Designing a minibinder against peptide deformylase

The surface this minibinder covers on bacterial peptide deformylase includes the exposed edge of a strand, a hydrophobic patch with acidic residues at its rim, and a cleft lined by loops and a helix. The 82-residue binder meets them with its second strand, its helix and its C-terminal tail, respectively. All structures and binding effects here are model predictions, and experiments might disagree.

Target sequence: MSDVYRIVYYGDKRLTAENDKITEVNKKIKEIAQKMINTMKEQQGIGLAGPQVGINKKIVVIDLSFGQEDKNKYMVLLNPEIIKYSEKTDVMEEGCLSFPELFIEVERSKEIKVKARTLEDEEVEFEADSFLARVLQHEIDHINGIVFVDRISPAKKLEISDKLNKIKNLAEVI

Starting binder: DDDDDDRYRERTVEYRIRNPYTGREESRVVVRVRRPPGDDDDDDDEALRAAERLLSLLVLFILSYFAARKAAGRSGRLRLYF

The two are predicted to dock like this:
Amino acid sequence: MSDVYRIVYYGDKRLTAENDKITEVNKKIKEIAQKMINTMKEQQGIGLAGPQVGINKKIVVIDLSFGQEDKNKYMVLLNPEIIKYSEKTDVMEEGCLSFPELFIEVERSKEIKVKARTLEDEEVEFEADSFLARVLQHEIDHINGIVFVDRISPAKKLEISDKLNKIKNLAEVI
Amino acid sequence: DDDDDDRYRERTVEYRIRNPYTGREESRVVVRVRRPPGDDDDDDDEALRAAERLLSLLVLFILSYFAARKAAGRSGRLRLYF
């Protein structure tokens, strides 16, 4: 049996569907987290959210080692929620595993406050800035049914519409 | 055996992260955990260890990012799948 999931691509309804809150940290949730981590490593992503693998649950994983196998450090957040966004923002290029070959500039808050639960069943609250804040905003959007093309202007979305249609056509093959 | 714990208590751990390639403080992470109800010192230790564990992971991410950015900054763009 494969220890990885298939990536859910733009155009698939699971990517923007409602995601269930995780109410219990059990063996099933830990197995989902591990399989998501394996998928993220295989696809060389630095983050992955449940909807991107067809698990419509509020779970996010992040690769702390940037693909360096000798470190194998990961973070898993359950029910992560941004409870505060800074007014100050910056713009940086982002990619997404659900949008192959698409890299666009996205405006994000420079600082955020996050509430989440860990696999150790601990309630945590943390503040983050810089690149970490950006990655967390990207992943937490996913579990809220929001994808990064929802964060750019309609004019910008029009500029990339041919790429979006190509990705969408591939998703319809399922 | 203390039953007067109708309020949680918060422990905060903060770390300001210096970018070793610029010499400047460029990032800050703060972790807050709720202590279990009661006056038990073991509960305080668990909450602090949880906060320090999460802080360590967040700090590792930022330092790894600084290193990746440094490696890419002379030769081109750092393109990442988030």
């Amino acid at each position: 049996m494969s220890d990885v999931y298939r990536i859910v691509y733009y155009g698939d309804k699971r990517l923007t569907a409602e995601n269930d809150k995780i109410t219990e940290v059990n063996k099933k949730i830990k197995e989902i987290a591990q399989k998501m981590i394996n998928t993220m490593k295989e696809q060389q992503g630095i983050g992955l959210a449940g909807p991107q693998v067809g698990i419509n649950k509020k779970i996010v994983v992040i690769d702390l080692s940037f693909g360096q196998e000798d470190k194998n450090k990961y973070m898993v957040l359950l029910n992560p929620e941004i409870i505060k966004y800074s007014e100050k923002t910056d713009v940086m290029e982002e990619g997404c595993l659900s949008f192959p070959e698409l890299f666009i500039e996205v405006e994000r808050s420079k600082e955020i406050k996050v509430k989440a639960r860990t696999l150790e069943d601990e309630e945590v609250e943390f503040e983050a800035d810089s690149f970490l804040a950006r990655v967390l905003q990207h992943e937490i959007d996913h579990i809220n049914g929001i994808v990064f093309v929802d964060r750019i202007s309609p004019a910008k979305k029009l500029e990339i519409s041919d790429k979006l249609n190509k990705i969408k056509n591939l998703a319809e093959v399922i | 055996d203390d039953d007067d714990d109708d309020r949680y208590r918060e422990r905060t751990v903060e770390y300001r992260i210096r970018n070793p390639y610029t010499g400047r403080e460029e990032s800050r992470v703060v972790v807050r955990v709720r202590r279990p109800p009661g006056d038990d010192d073991d509960d305080d230790d668990e909450a602090l260890r949880a906060a320090e564990r999460l802080l360590s992971l967040l700090v590792l991410f930022i330092l790894s990012y600084f290193a990746a950015r440094k490696a890419a900054g002379r030769s081109g763009r750092l393109r990442l799948y988030f």

Each candidate is made from the parent, the best design so far, and compared with it. Residues belong to the binder unless marked as the target's.

Problem: On the second strand, R32 pairs its backbone with target E125 and forms a salt bridge with target E127, though it lies near the like-charged target K113. V33 grazes target V124. What do R32→I and V33→I do?

Solution: The candidate ranks far lower, and no reliable bound arrangement emerges. Losing a positive charge beside an acidic strand may matter, but the two substitutions cannot be separated.

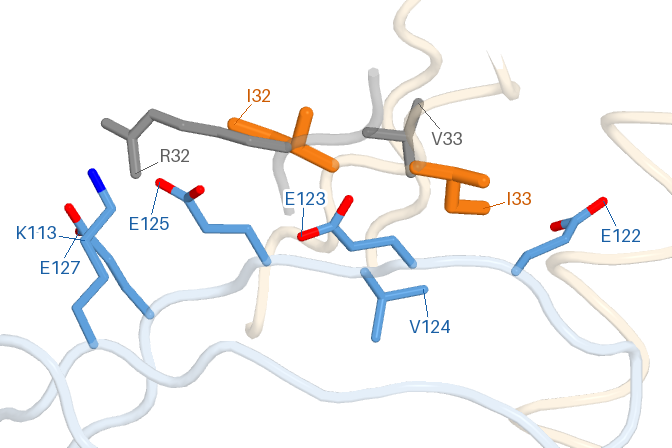
R32→I and V33→I, with old side chains in gray, new ones in orange, and target residues including K113, V124, E125 and E127 in blue. Each close-up shows one of several predicted models, with close polar atoms joined by dashes; the description keeps to bonds found in a majority of the models.

Problem: On the helix, R53 forms a salt bridge with target E122, and L57 rests against target L64. How do R53→F and L57→N fare?

Solution: Together they are predicted to be harmless, without displacing the parent. F53 finds no lasting partner, N57 still meets target L64, and R32 stops leaning on target E125. The salt bridge at position 53 appears dispensable.

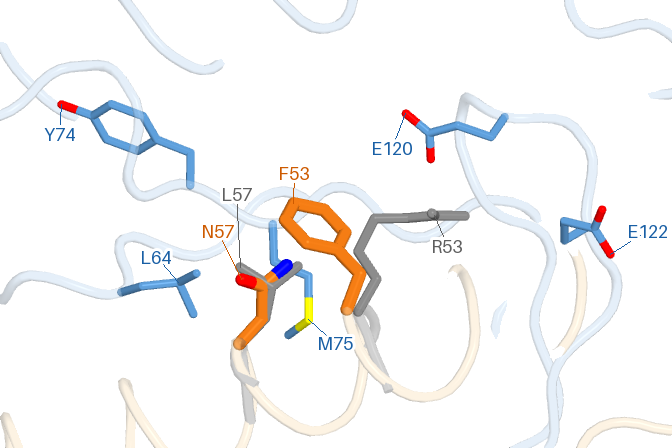
L57→N and R53→F near target L64, M75, E120 and E122.

Problem: In the tail, Y81 lies against target G95, C96, L97 and F103 and hydrogen-bonds to the backbones of target I46 and E101. What if Y81→W accompanies R53→F, which removes the bridge to target E122?

Solution: This pair underperforms badly in silico, leaving the binder's placement uncertain. Since R53→F is tolerated in the previous candidate, suspicion falls on tryptophan, whose larger ring system may not fit the cleft.

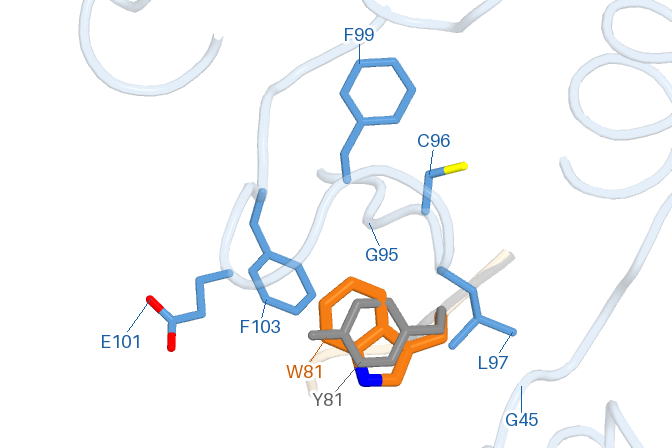
Y81→W among target G95, C96, L97, E101 and F103.

Problem: Helix residue L54 touches target V124 and F126, while F61 sits among target I62, L64, F66, F131, L132 and V135. What follows from L54→F with F61→G?

Solution: The candidate is predicted to bind more weakly. F54 adds contacts with target M75, L77 and T118, but G61 only brushes target L64, and L60 loses its hold on that residue. Glycine has no side chain, so the emptied hydrophobic pocket probably outweighs any gain at position 54.

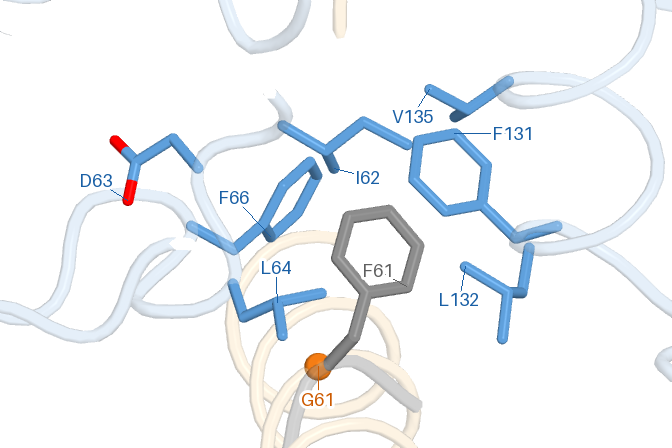
F61→G with target I62, L64, F66, F131, L132 and V135.

Problem: Farther along the helix, Y65 leans on target F66 and F131. How does Y65→Q compare?

Solution: It is predicted to be very harmful. Q65 touches the same phenylalanines, and E26 and R34 even gain hydrogen bonds to target S130 and E123, so the contacts alone do not explain the drop. Perhaps a flexible polar amide suits these aromatic neighbors less well than a ring does.

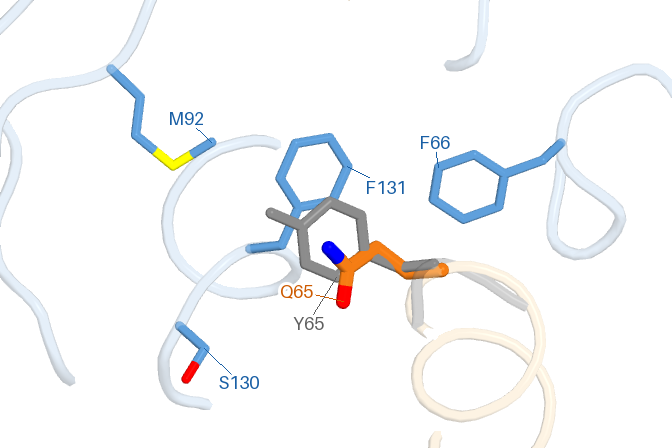
Y65→Q beside target F66 and F131.

Problem: L57, on the helix, contacts only target L64. What happens with L57→R?

Solution: The candidate is predicted to bind more tightly and becomes the parent. R57 keeps target L64, reaches target M75 and forms a salt bridge with target E120, although V31 loses contact with target F126. Arginine likely suits this rim because its long stem covers hydrophobic surface while its charged tip reaches an acid.

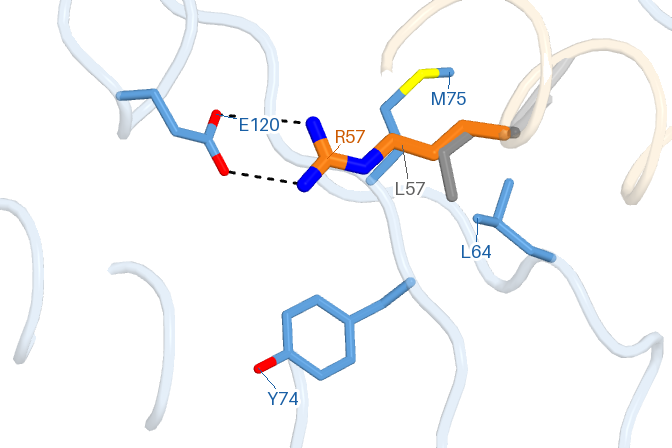
L57→R with target L64, Y74, M75 and E120.

Problem: R57 now spans target L64, M75 and E120, and Y81 occupies the cleft beside target L97 and F103. Where do R57→V and Y81→D lead?

Solution: Binding is predicted to be much weaker. V57 retains only target L64. D81 keeps the backbone bond to target I46 and gains a hydrogen bond to target C96, but gives up target G95, E101 and F103. Both the lost salt bridge and a charge in a largely nonpolar cleft could contribute.

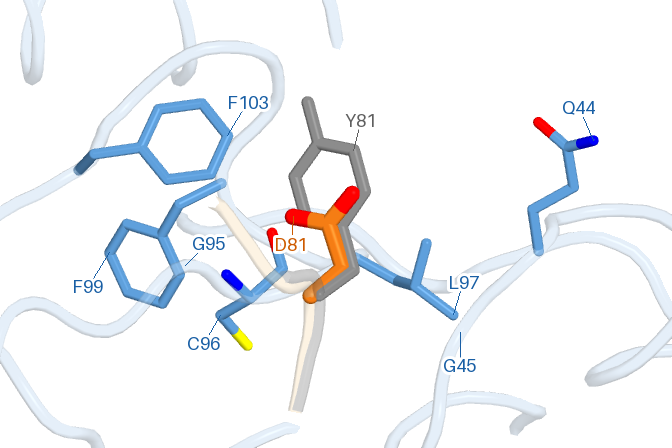
Y81→D among target G95, C96, L97 and F103.

Problem: F61 still fills the pocket that includes target I62, F131 and L132. What does F61→G do alone?

Solution: It ranks lower than the parent. G61 scarcely reaches target L64 and F66, R57 loses target M75 and E120, and L60 loses target L64. With the substitution isolated, the ring appears both to fill the pocket and to seat its helix neighbors.

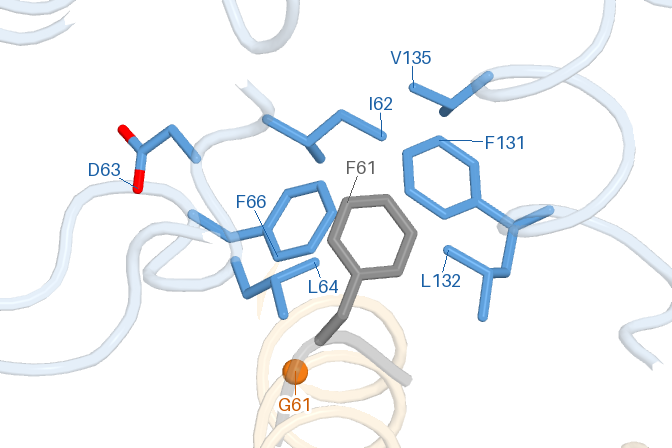
F61→G facing target I62, L64, F66, F131 and L132.

Problem: E10, on the first strand, has no stable target contact. Helix residue S64 hydrogen-bonds to the backbone of target L64 and touches target S65 and F66. What comes of E10→T with S64→N?

Solution: The ranking is about the same, and the parent stays. N64 keeps the hydrogen bond and the contact with target F66, suggesting that either small polar side chain can serve here.

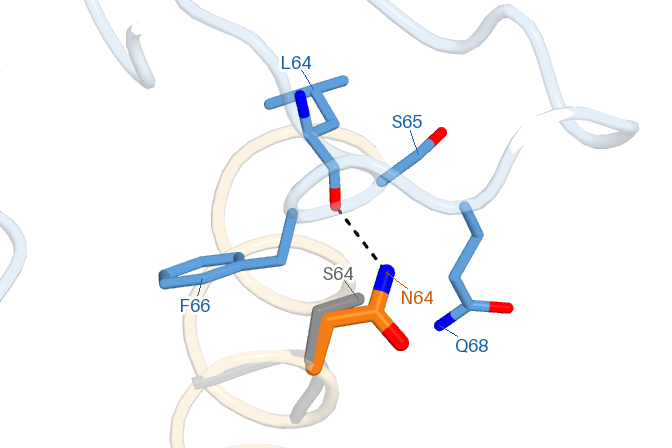
S64→N beside target L64, S65, F66 and Q68.

Problem: S75 lies in the loop after the helix, without a regular partner on the target. How does S75→G perform?

Solution: It is predicted to be harmless and is not kept. G75 also stays off the target. Elsewhere, R35 gains a salt bridge with target E122 as R32 loses one with target E125, shifts that may cancel.

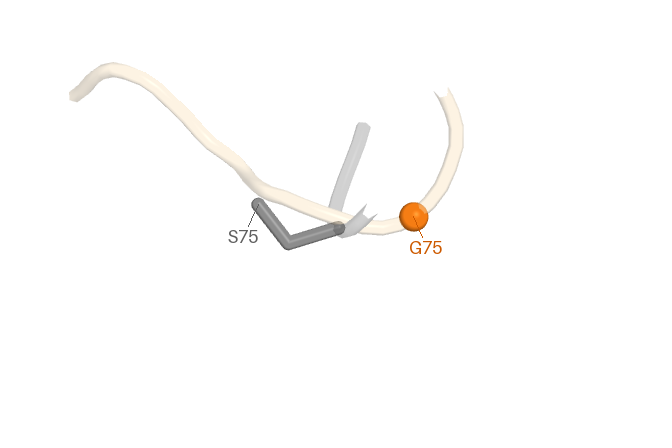
S75→G, with no target residue near enough to draw.

Problem: R34, on the second strand, skims target E123, while Y65 lies against target F66 and F131. What is the effect of R34→F with Y65→H?

Solution: The candidate roughly ties in silico, leaving the parent in place. F34 rests on target E125, H65 keeps both phenylalanine contacts, and E26 gains a hydrogen bond to target S130. Histidine may preserve the ring packing that glutamine lacks, though F34 could be masking a cost.

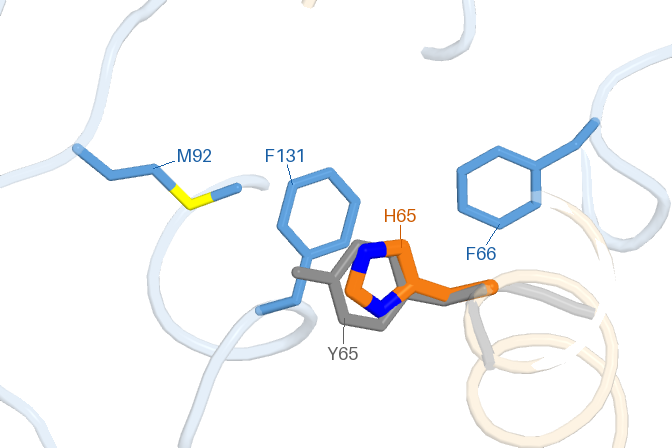
Y65→H near target F66, M92 and F131.

Problem: E10 makes no sustained contact from the first strand. What does E10→T do by itself?

Solution: Predicted binding is essentially unchanged, and so is the parent. T10 is no more engaged with the target than E10, which probably explains the indifference.

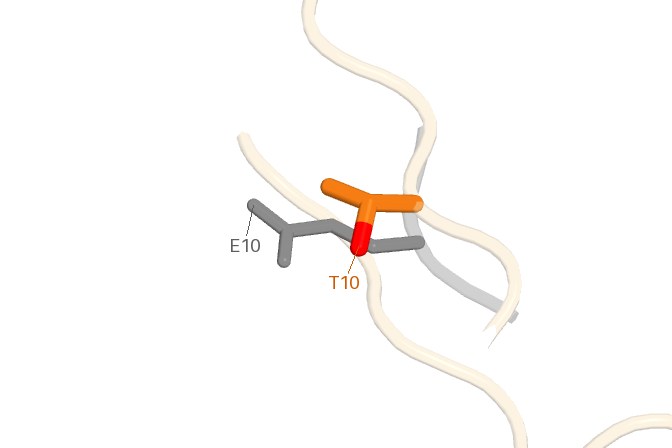
E10→T, with no target residue within drawing range.

Problem: Y15, also on the first strand, lacks a steady target partner, while S64 meets target L64, S65 and F66. How do Y15→R and S64→N fare together?

Solution: They outperform the parent in silico, and both carry forward. R15 stays off the target, while N64 keeps the bond to the backbone of target L64 and touches target S65. V31 regains target F126, and R53 loses its bridge to target E122. These contacts offer no clear explanation. S64→N brings no gain alongside E10→T, so R15 or the combination may act indirectly, but Y15→R is untested alone.

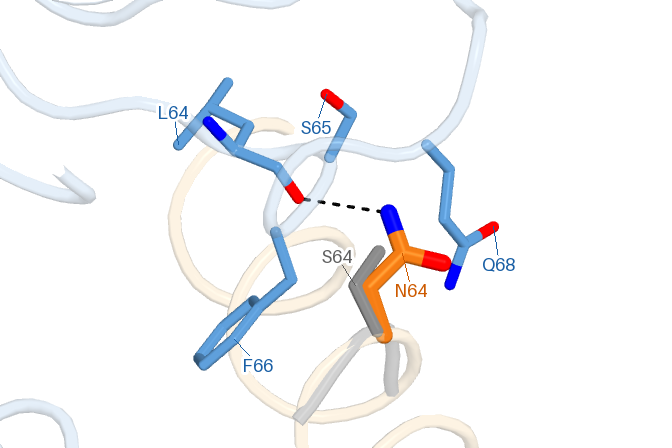
S64→N with target L64, S65, F66 and Q68.

Problem: S56 sits on the helix without consistently touching the target. What about S56→A?

Solution: It ranks level with the parent and is not adopted. A56 makes no lasting contact either, and alanine's general preference for helices brings no evident benefit.

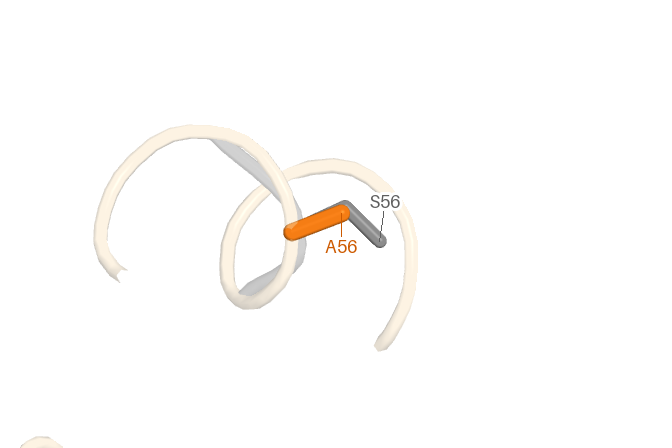
S56→A, with no target residue close enough to show.

Problem: Strand residue V33 now rests against target V124, and Y81 hydrogen-bonds to the backbone of target E101 from within the cleft. What results from V33→A with Y81→F?

Solution: The pair is predicted to be harmless, and the parent stands. A33 only brushes target E123 and V124. F81 loses the bond to target E101 but keeps the other cleft contacts, while R53 regains its bridge to target E122 and F82 picks up target I46. The ring at position 81 seems to matter more than its hydroxyl.

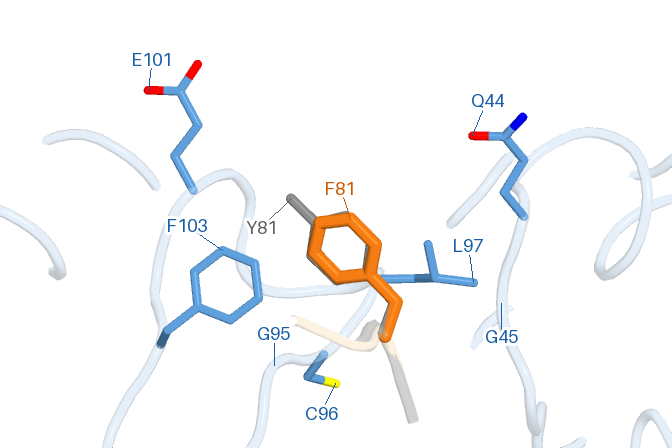
Y81→F among target G95, C96, L97, E101 and F103.

The best design overall carries Y15→R, L57→R and S64→N. It ranks higher than the start, and its interface is predicted with confidence.

Final binder: DDDDDDRYRERTVERRIRNPYTGREESRVVVRVRRPPGDDDDDDDEALRAAERLLSRLVLFILNYFAARKAAGRSGRLRLYF

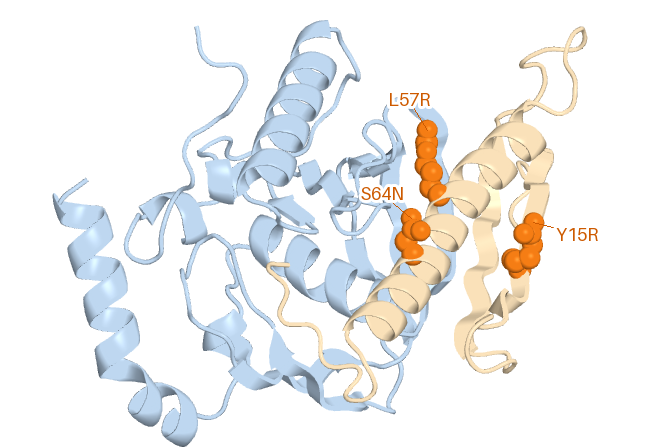
The final complex, with the target in pale blue, the binder in pale orange and the side chains that differ from the start as orange spheres.

For this target, the predictions favor aromatic anchors with positive charge at the rim. On the helix, that means phenylalanine at 61 in the hydrophobic pocket, a ring such as tyrosine or perhaps histidine at 65, arginine at 57 reaching target E120, and a small hydrogen-bonding residue at 64. In the cleft, they favor tyrosine or phenylalanine at 81. The modelled interface also rests on L58, L80, F82 and the backbone pairing of V30, none of which is varied here.

The predictions argue against glycine at 61 and glutamine at 65. Less certainly, because the evidence comes from paired substitutions, they discourage tryptophan or aspartate at 81 and isoleucines at 32 and 33 together.